A methionine lies on a strand of the target, a bacterial VOC domain-containing protein, close to two phenylalanines. Its flexible, sulfur-containing side chain and their flat rings form a hydrophobic patch, with a loop alongside. The binder is a nanobody that sits over both features. All structures and effects described here come from computation, and none from experiment.

The target sequence is: MQIRHVIIKVDDQDKALAFYTSVLGFRKSQDRPGRVRWLTVASPRGPKGVELVLESNAHAPARASQKALYDAVFPAAILSTKDIAAEYQRLKGLGVKFRGKPKKMGSSTFVFFDDTCGNYIVLLQSEP

The starting nanobody is: EVQLVESGGGLVQAGGSLRLSCVASGITFSSYFYAWYRQPPGNERDWVATIWGGFPKYADSVKGRFTVSRDNAKNTLYLQMNSLEPEDTATYYCWDVQLDIWGQGTLVTVSS

Residues are numbered sequentially along each chain, not by an antibody scheme. At the outset, the binder's Phe33 lies against target Met105, Phe110 and Phe112. Binder Trp47 and Thr50 also meet Met105, Trp95 and Val97 meet Phe110, and Tyr37 hydrogen-bonds to the backbone of target Lys104. On the loop side, binder Tyr32 rests against Phe74 and Gln98 reaches Ala72 and Val73. Each step is compared with the parent sequence, meaning the best design up to that point.

The first step is Thr50Ser/Gln98Leu. Thr50, in CDR2, touches target Met105, while Gln98, in CDR3, hydrogen-bonds to the backbone of target Ala72 and Val73, leans on Val73, and bonds through its own backbone to Arg99. The predicted effect is negative, and the binder can no longer be placed reliably. Leucine has no side-chain amide to make the loop hydrogen bonds, and serine lacks threonine's methyl group, so either loss could be responsible.

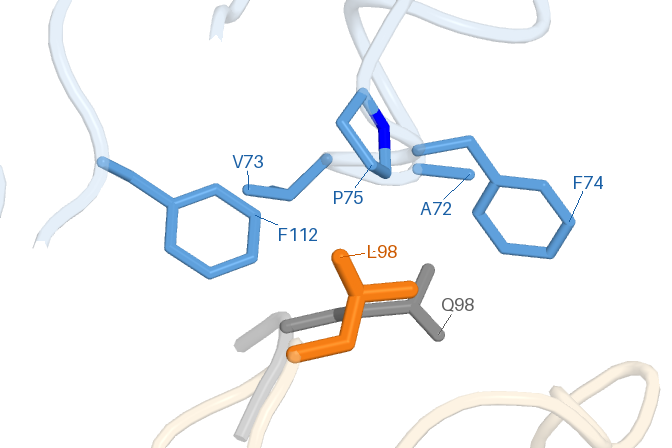
Gln98Leu is shown near target Ala72, Val73, Phe74 and Pro75, with the old side chain gray, the new one orange and the target's residues blue. Only one of the repeated predictions is pictured each time, with dashes for its possible hydrogen bonds; the text counts only contacts that most of the models share.

Ser30Asn alters a CDR1 residue that only grazes target Phe74. It is predicted to be neutral, and the parent sequence stays. Asparagine makes the same faint contact, which suggests that this position at the rim has room for a somewhat larger polar group but gains nothing from it.

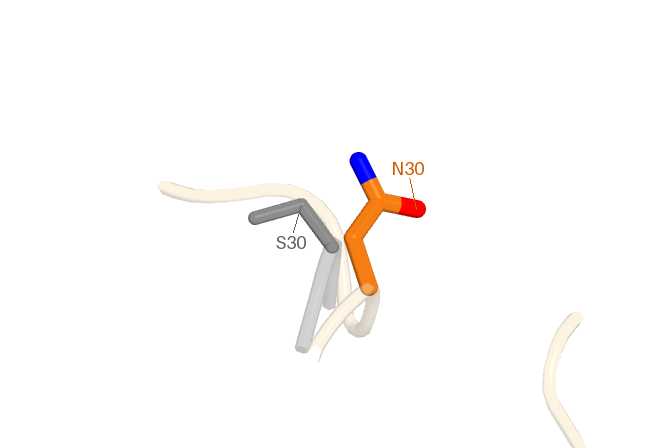
Ser30Asn is shown with no target residue close enough to be drawn.

In Trp52Leu/Leu99Trp, CDR2 gives up a tryptophan and CDR3 acquires one. Trp52 has no consistent contact with the target, and binder Leu99 just brushes target Arg99. The pair is predicted to diminish binding. No dependable pose emerges, and such sparse original contacts do not explain the result or point to one of the two substitutions.

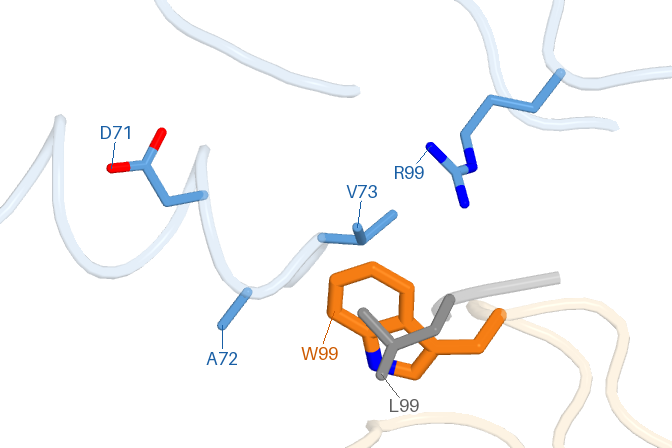
Leu99Trp is shown near target Asp71, Ala72, Val73 and Arg99.

Gln98Phe puts an aromatic ring in place of the amide that bonds to the backbone of target Ala72 and Val73. This is predicted to be deleterious, and the binder's position becomes uncertain. Here the change at position 98 stands alone. Exposed backbone groups need polar partners, and a phenyl ring would probably cover them without satisfying them.

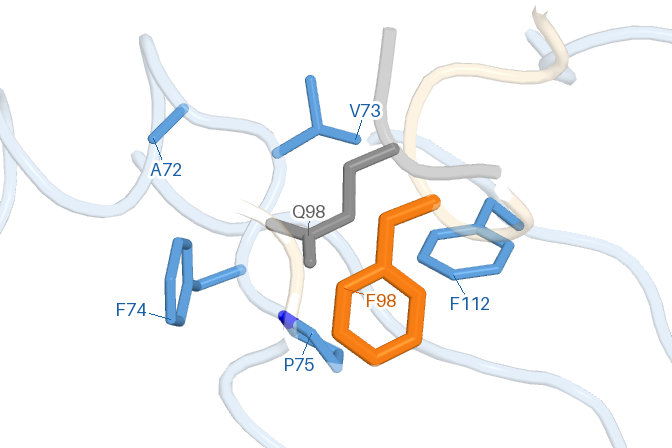
Gln98Phe is shown near target Ala72, Val73, Phe74, Pro75 and Phe112.

Next comes Phe33Val, at the CDR1 residue that spans target Met105, Phe110 and Phe112. The predicted effect on binding is negative, with no well-defined complex. Valine is hydrophobic too, but it is short and branches close to the backbone. It probably cannot reach across three side chains as a ring does.

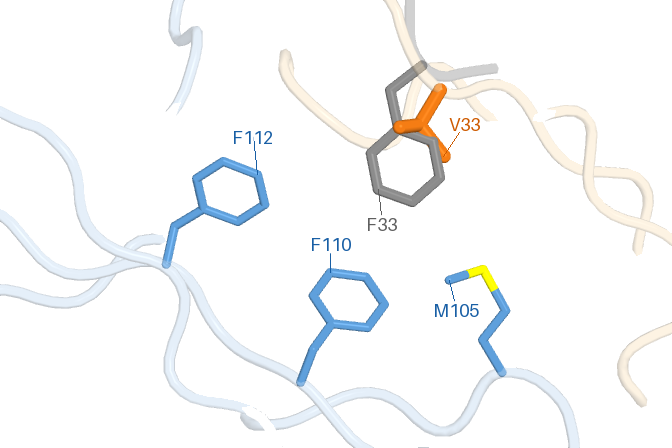
Phe33Val is shown with target Met105, Phe110 and Phe112.

Leu99Asp places a negative charge where the binder's leucine lightly touches target Arg99. The substitution is predicted to diminish binding. The model settles on no clear arrangement, so there is no evidence of a salt bridge. An acid near an arginine helps only if the geometry allows them to pair, and the leucine may also be supporting the shape of CDR3.

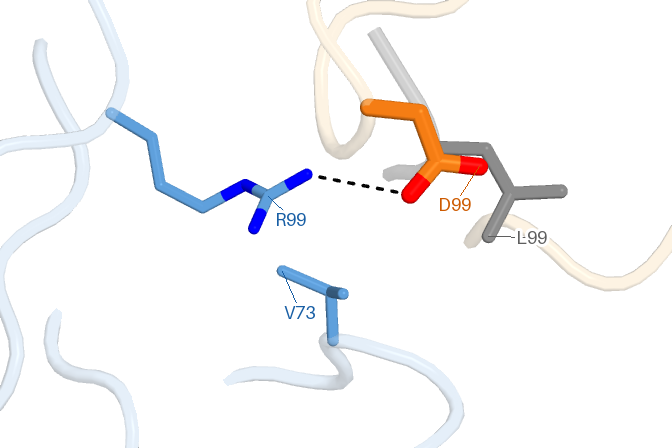
Leu99Asp is shown near target Val73 and Arg99.

Phe33Leu/Asp100Ala changes both the ring on the Met105 patch and a CDR3 aspartate in marginal contact with target Arg99. Together they are predicted to be deleterious, and the docking is unreliable. Leucine offers less flat surface than phenylalanine, and alanine removes a charge near the arginine. This step cannot separate the two costs.

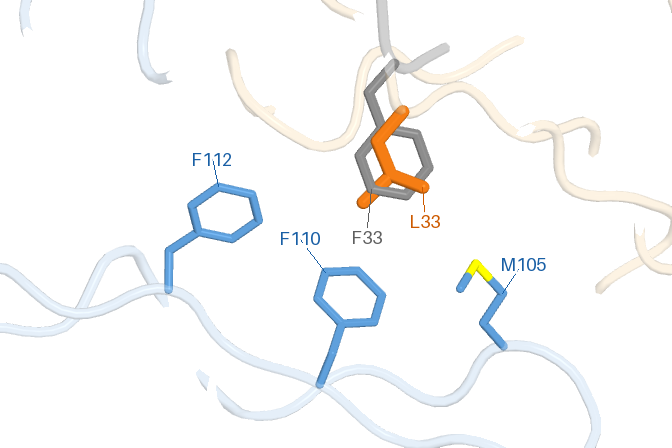
Phe33Leu is shown with target Met105, Phe110 and Phe112.

Asp100Gln changes that aspartate by itself, at its glancing contact with target Arg99. Again the predicted effect is negative and the pose is ill defined. Glutamine remains polar but is longer and uncharged. The aspartate may supply an electrostatic attraction that needs little direct contact, or it may help hold CDR3 in shape.

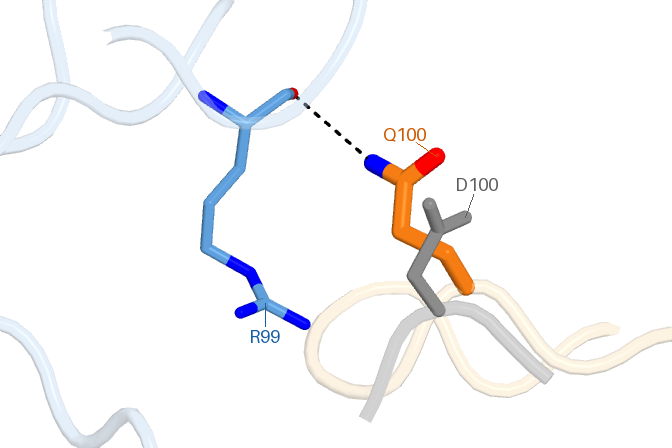
Asp100Gln is shown near target Arg99.

Phe29Thr replaces a large CDR1 side chain that makes no lasting contact with the target. It is predicted to boost binding, and this design becomes the parent sequence. Thr29 has no lasting contact at this stage either, so the contacts do not account for the gain. One possibility is that a smaller residue lets CDR1 settle differently and changes how its neighbors meet the target.

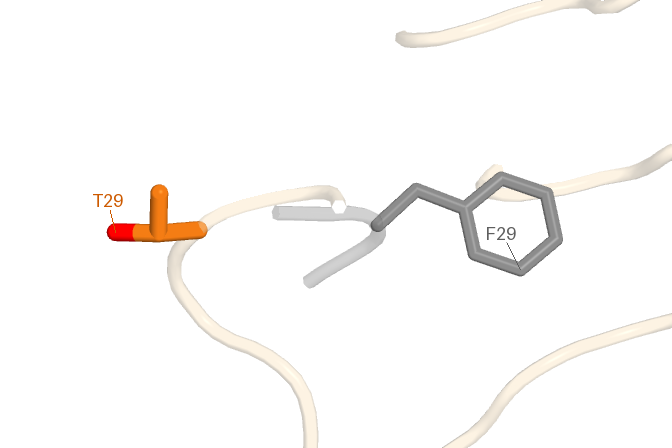
Phe29Thr is shown with the old binder laid onto the new pose and no target residue close enough to be drawn.

With Thr29 in place, Asp100Ser returns to the binder aspartate on the fringe of target Arg99. The substitution is predicted to be deleterious, and no trustworthy placement is found. Serine is short and glutamine long, yet they fare alike. That points to the missing carboxylate as a likelier cause than size.

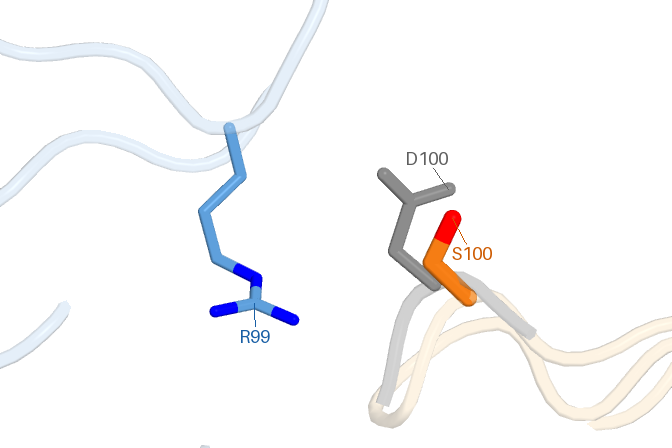
Asp100Ser is shown near target Arg99.

Ser30Thr adds a methyl group to the residue that skims target Phe74. Predicted binding is essentially unchanged, so serine is retained. Threonine touches Phe74 just as lightly. As with asparagine, the side chain seems too peripheral for a modest polar exchange to matter.

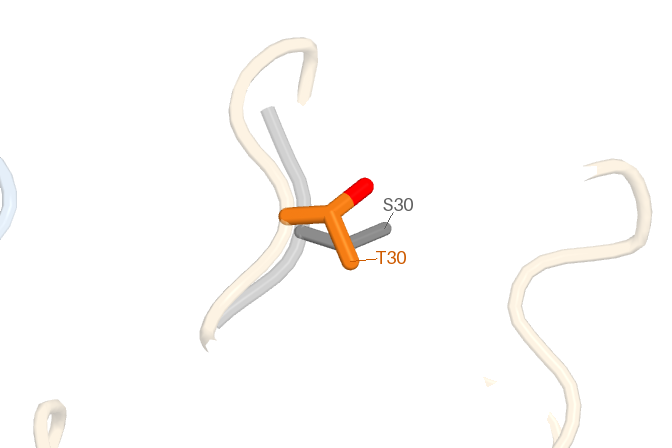
Ser30Thr is shown with no target residue close enough to be drawn.

Leu99Thr/Asp100Tyr alters two adjacent CDR3 residues, both in slight contact with target Arg99. The predicted effect is strongly negative, and the binder has no convincing position on the target. The pair removes the carboxylate, introduces a bulky ring and puts a branched polar residue directly after Gln98. Any of these could disturb the loop, and their shares are unknown.

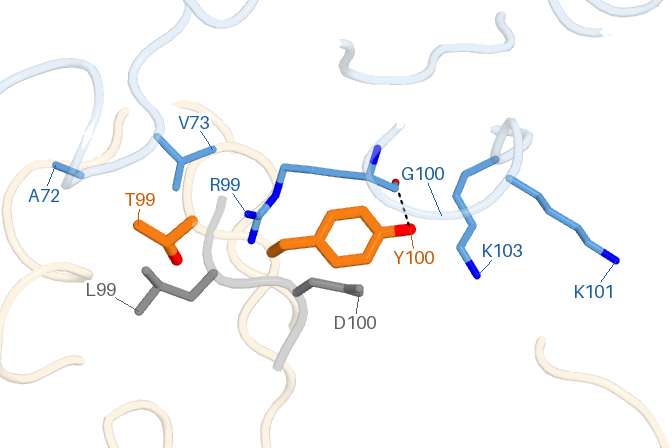
Leu99Thr/Asp100Tyr is shown near target Ala72, Val73, Arg99, Gly100, Lys101 and Lys103.

Gln98Trp brings the largest side chain to the position that hydrogen-bonds with target Ala72 and Val73. It is predicted to diminish binding sharply, and the complex is left unresolved. Tryptophan can donate a hydrogen bond, but its rigid rings probably cannot present it where the slender glutamine does. Leucine, phenylalanine and tryptophan all fit the inference that this spot needs the amide more than it needs hydrophobic surface.

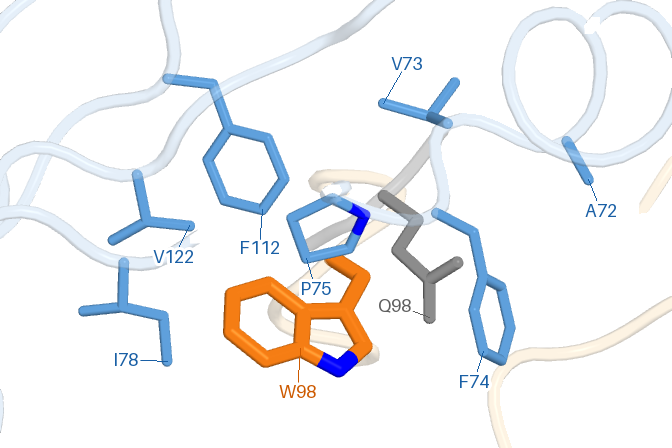
Gln98Trp is shown near target Ala72, Val73, Phe74, Pro75, Ile78, Phe112 and Val122.

Ser30Pro/Phe33Trp makes two changes in CDR1. Ser30 grazes target Phe74, and in the current parent sequence Phe33 contacts Met105 and Phe112 but not Phe110. The pair is predicted to be highly beneficial and is carried forward. Trp33 covers all three patch residues, Pro30 still only grazes Phe74, and binder Trp52 loses a contact it had made with target Ile78. The broader indole plausibly fills the patch better, while proline may stiffen CDR1. Neither is tried alone, so the credit belongs to the pair.

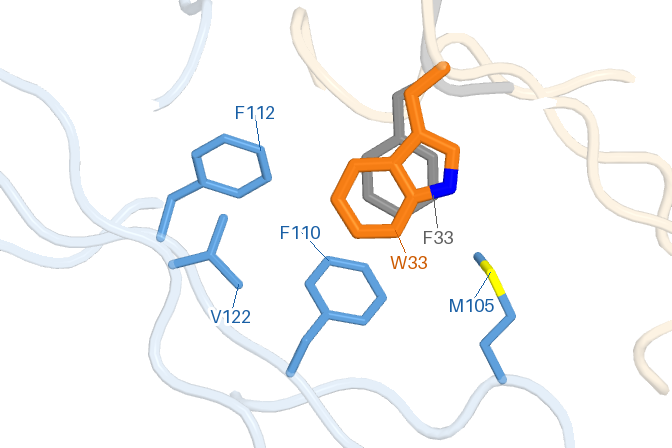
Phe33Trp is shown with target Met105, Phe110, Phe112 and Val122.

Trp33Ile/Asp100Glu exchanges the indole lying across target Met105, Phe110 and Phe112, along with the aspartate that now brushes target Arg99 and Lys103. A large negative effect is predicted, with no credible pose. Isoleucine probably leaves much of the patch uncovered, as suggested for valine. Glutamate keeps the charge but holds it farther out, and whether that adds to the loss cannot be told.

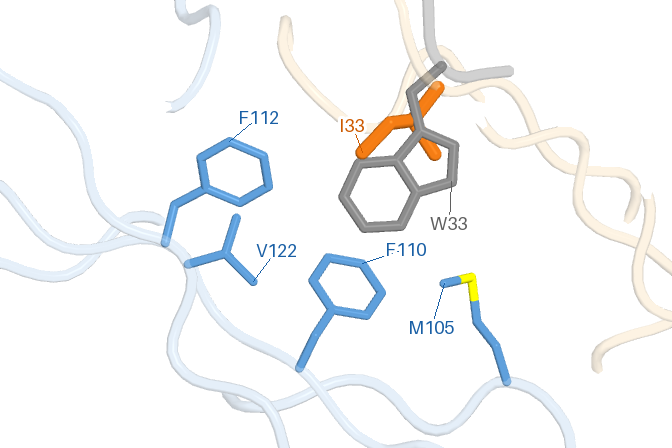
Trp33Ile is shown with target Met105, Phe110, Phe112 and Val122.

Leu99Val shortens a binder residue whose backbone, in this parent sequence, hydrogen-bonds to target Arg99. The change is predicted to diminish binding. The binder still docks, but Val99 only brushes the arginine and the hydrogen bond is gone. A side chain can govern a bond that it does not make itself, and valine's branching near the main chain may shift the backbone out of position.

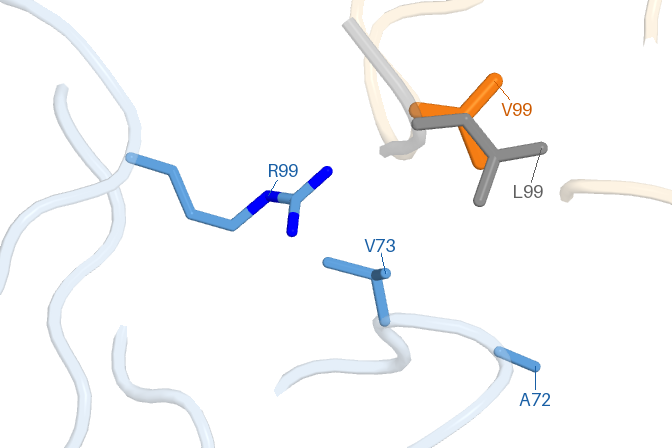
Leu99Val is shown near target Ala72, Val73 and Arg99.

Ala35Val enlarges a small residue at the end of CDR1 that is just within reach of target Met105. Its predicted effect is negative. Val35 touches the methionine no more firmly, although binder Val97 gains a contact with target Phe112. The added bulk may push neighboring binder side chains out of their preferred arrangement, and an extra contact need not mean a better fit.

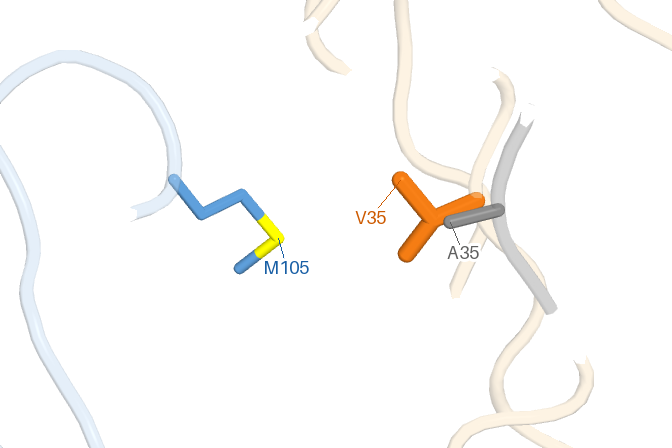
Ala35Val is shown with target Met105.

Thr50Ala trims the CDR2 residue that rests against target Met105. This is predicted to be beneficial, and the design becomes the parent sequence. Alanine keeps the methionine contact with a single methyl group. Removing a hydroxyl from a hydrophobic setting, or making room beside Met105, could explain the gain. The earlier serine kept a hydroxyl and came with Gln98Leu, so it does not distinguish these ideas.

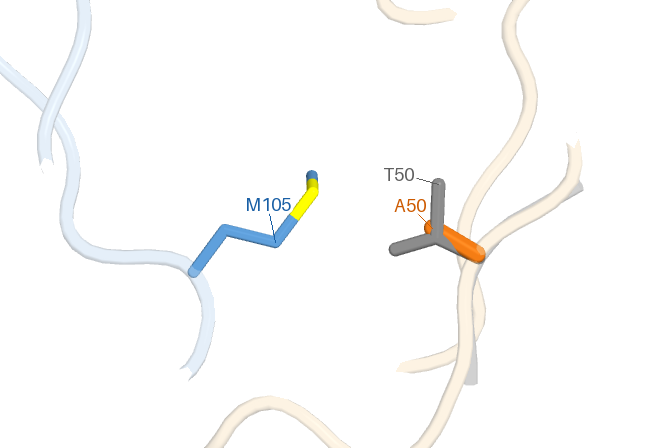
Thr50Ala is shown with target Met105.

Trp33Phe/Asp100Glu restores the original ring over target Met105, Phe110 and Phe112 and lengthens the acid at the edge of target Arg99. The combination is predicted to be strongly deleterious, and the binding mode becomes uncertain. The result agrees with a preference for tryptophan at position 33. However, both steps that remove Trp33 also introduce Glu100, so the glutamate may bear some or much of the cost.

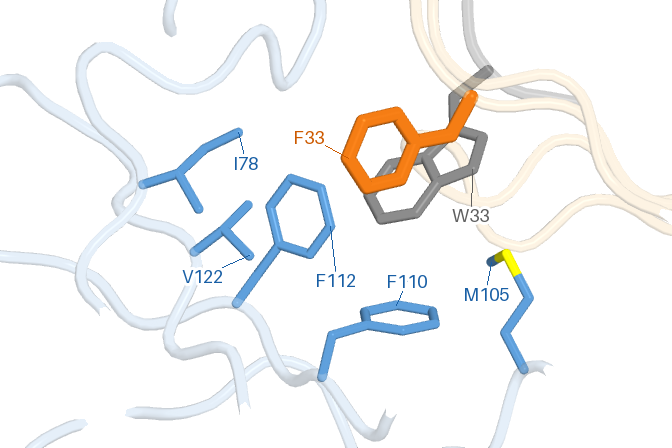
Trp33Phe is shown with target Ile78, Met105, Phe110, Phe112 and Val122.

The best design overall carries Phe29Thr/Ser30Pro/Phe33Trp/Thr50Ala. It is predicted to bind far better than the starting nanobody, with moderate confidence in the modelled interface. In this complex, binder Thr29 lies against target Ala72 and Trp52 against Pro75.

Its sequence is: EVQLVESGGGLVQAGGSLRLSCVASGITTPSYWYAWYRQPPGNERDWVAAIWGGFPKYADSVKGRFTVSRDNAKNTLYLQMNSLEPEDTATYYCWDVQLDIWGQGTLVTVSS

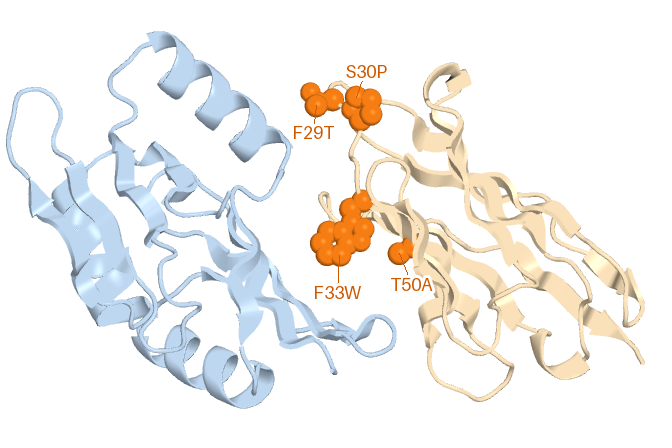
The whole final complex is shown with the target pale blue, the binder pale orange and the side chains that differ from the start as orange spheres.

For the target's Met105, Phe110 and Phe112 patch, the predictions favor a broad aromatic side chain at binder position 33, best seen as tryptophan together with Pro30. Beside Met105 they favor small residues, with alanine at both 35 and 50. Binder Trp47, Trp95 and Val97 complete the hydrophobic cover, Tyr32 meets target Phe74, and Tyr37 bonds to the Lys104 backbone, although none of these is varied here.

At the target's Ala72 and Val73 loop, the predictions favor the hydrogen-bonding amide of binder Gln98, followed by Leu99 and Asp100 near target Arg99 despite their light contacts. Threonine is preferred to phenylalanine at position 29, and position 30 tolerates several small residues. The changes they argue against are aliphatic side chains at 33, hydrophobic replacements at 98, extra bulk at 35, a shorter or acidic residue at 99, and loss of the carboxylate at 100.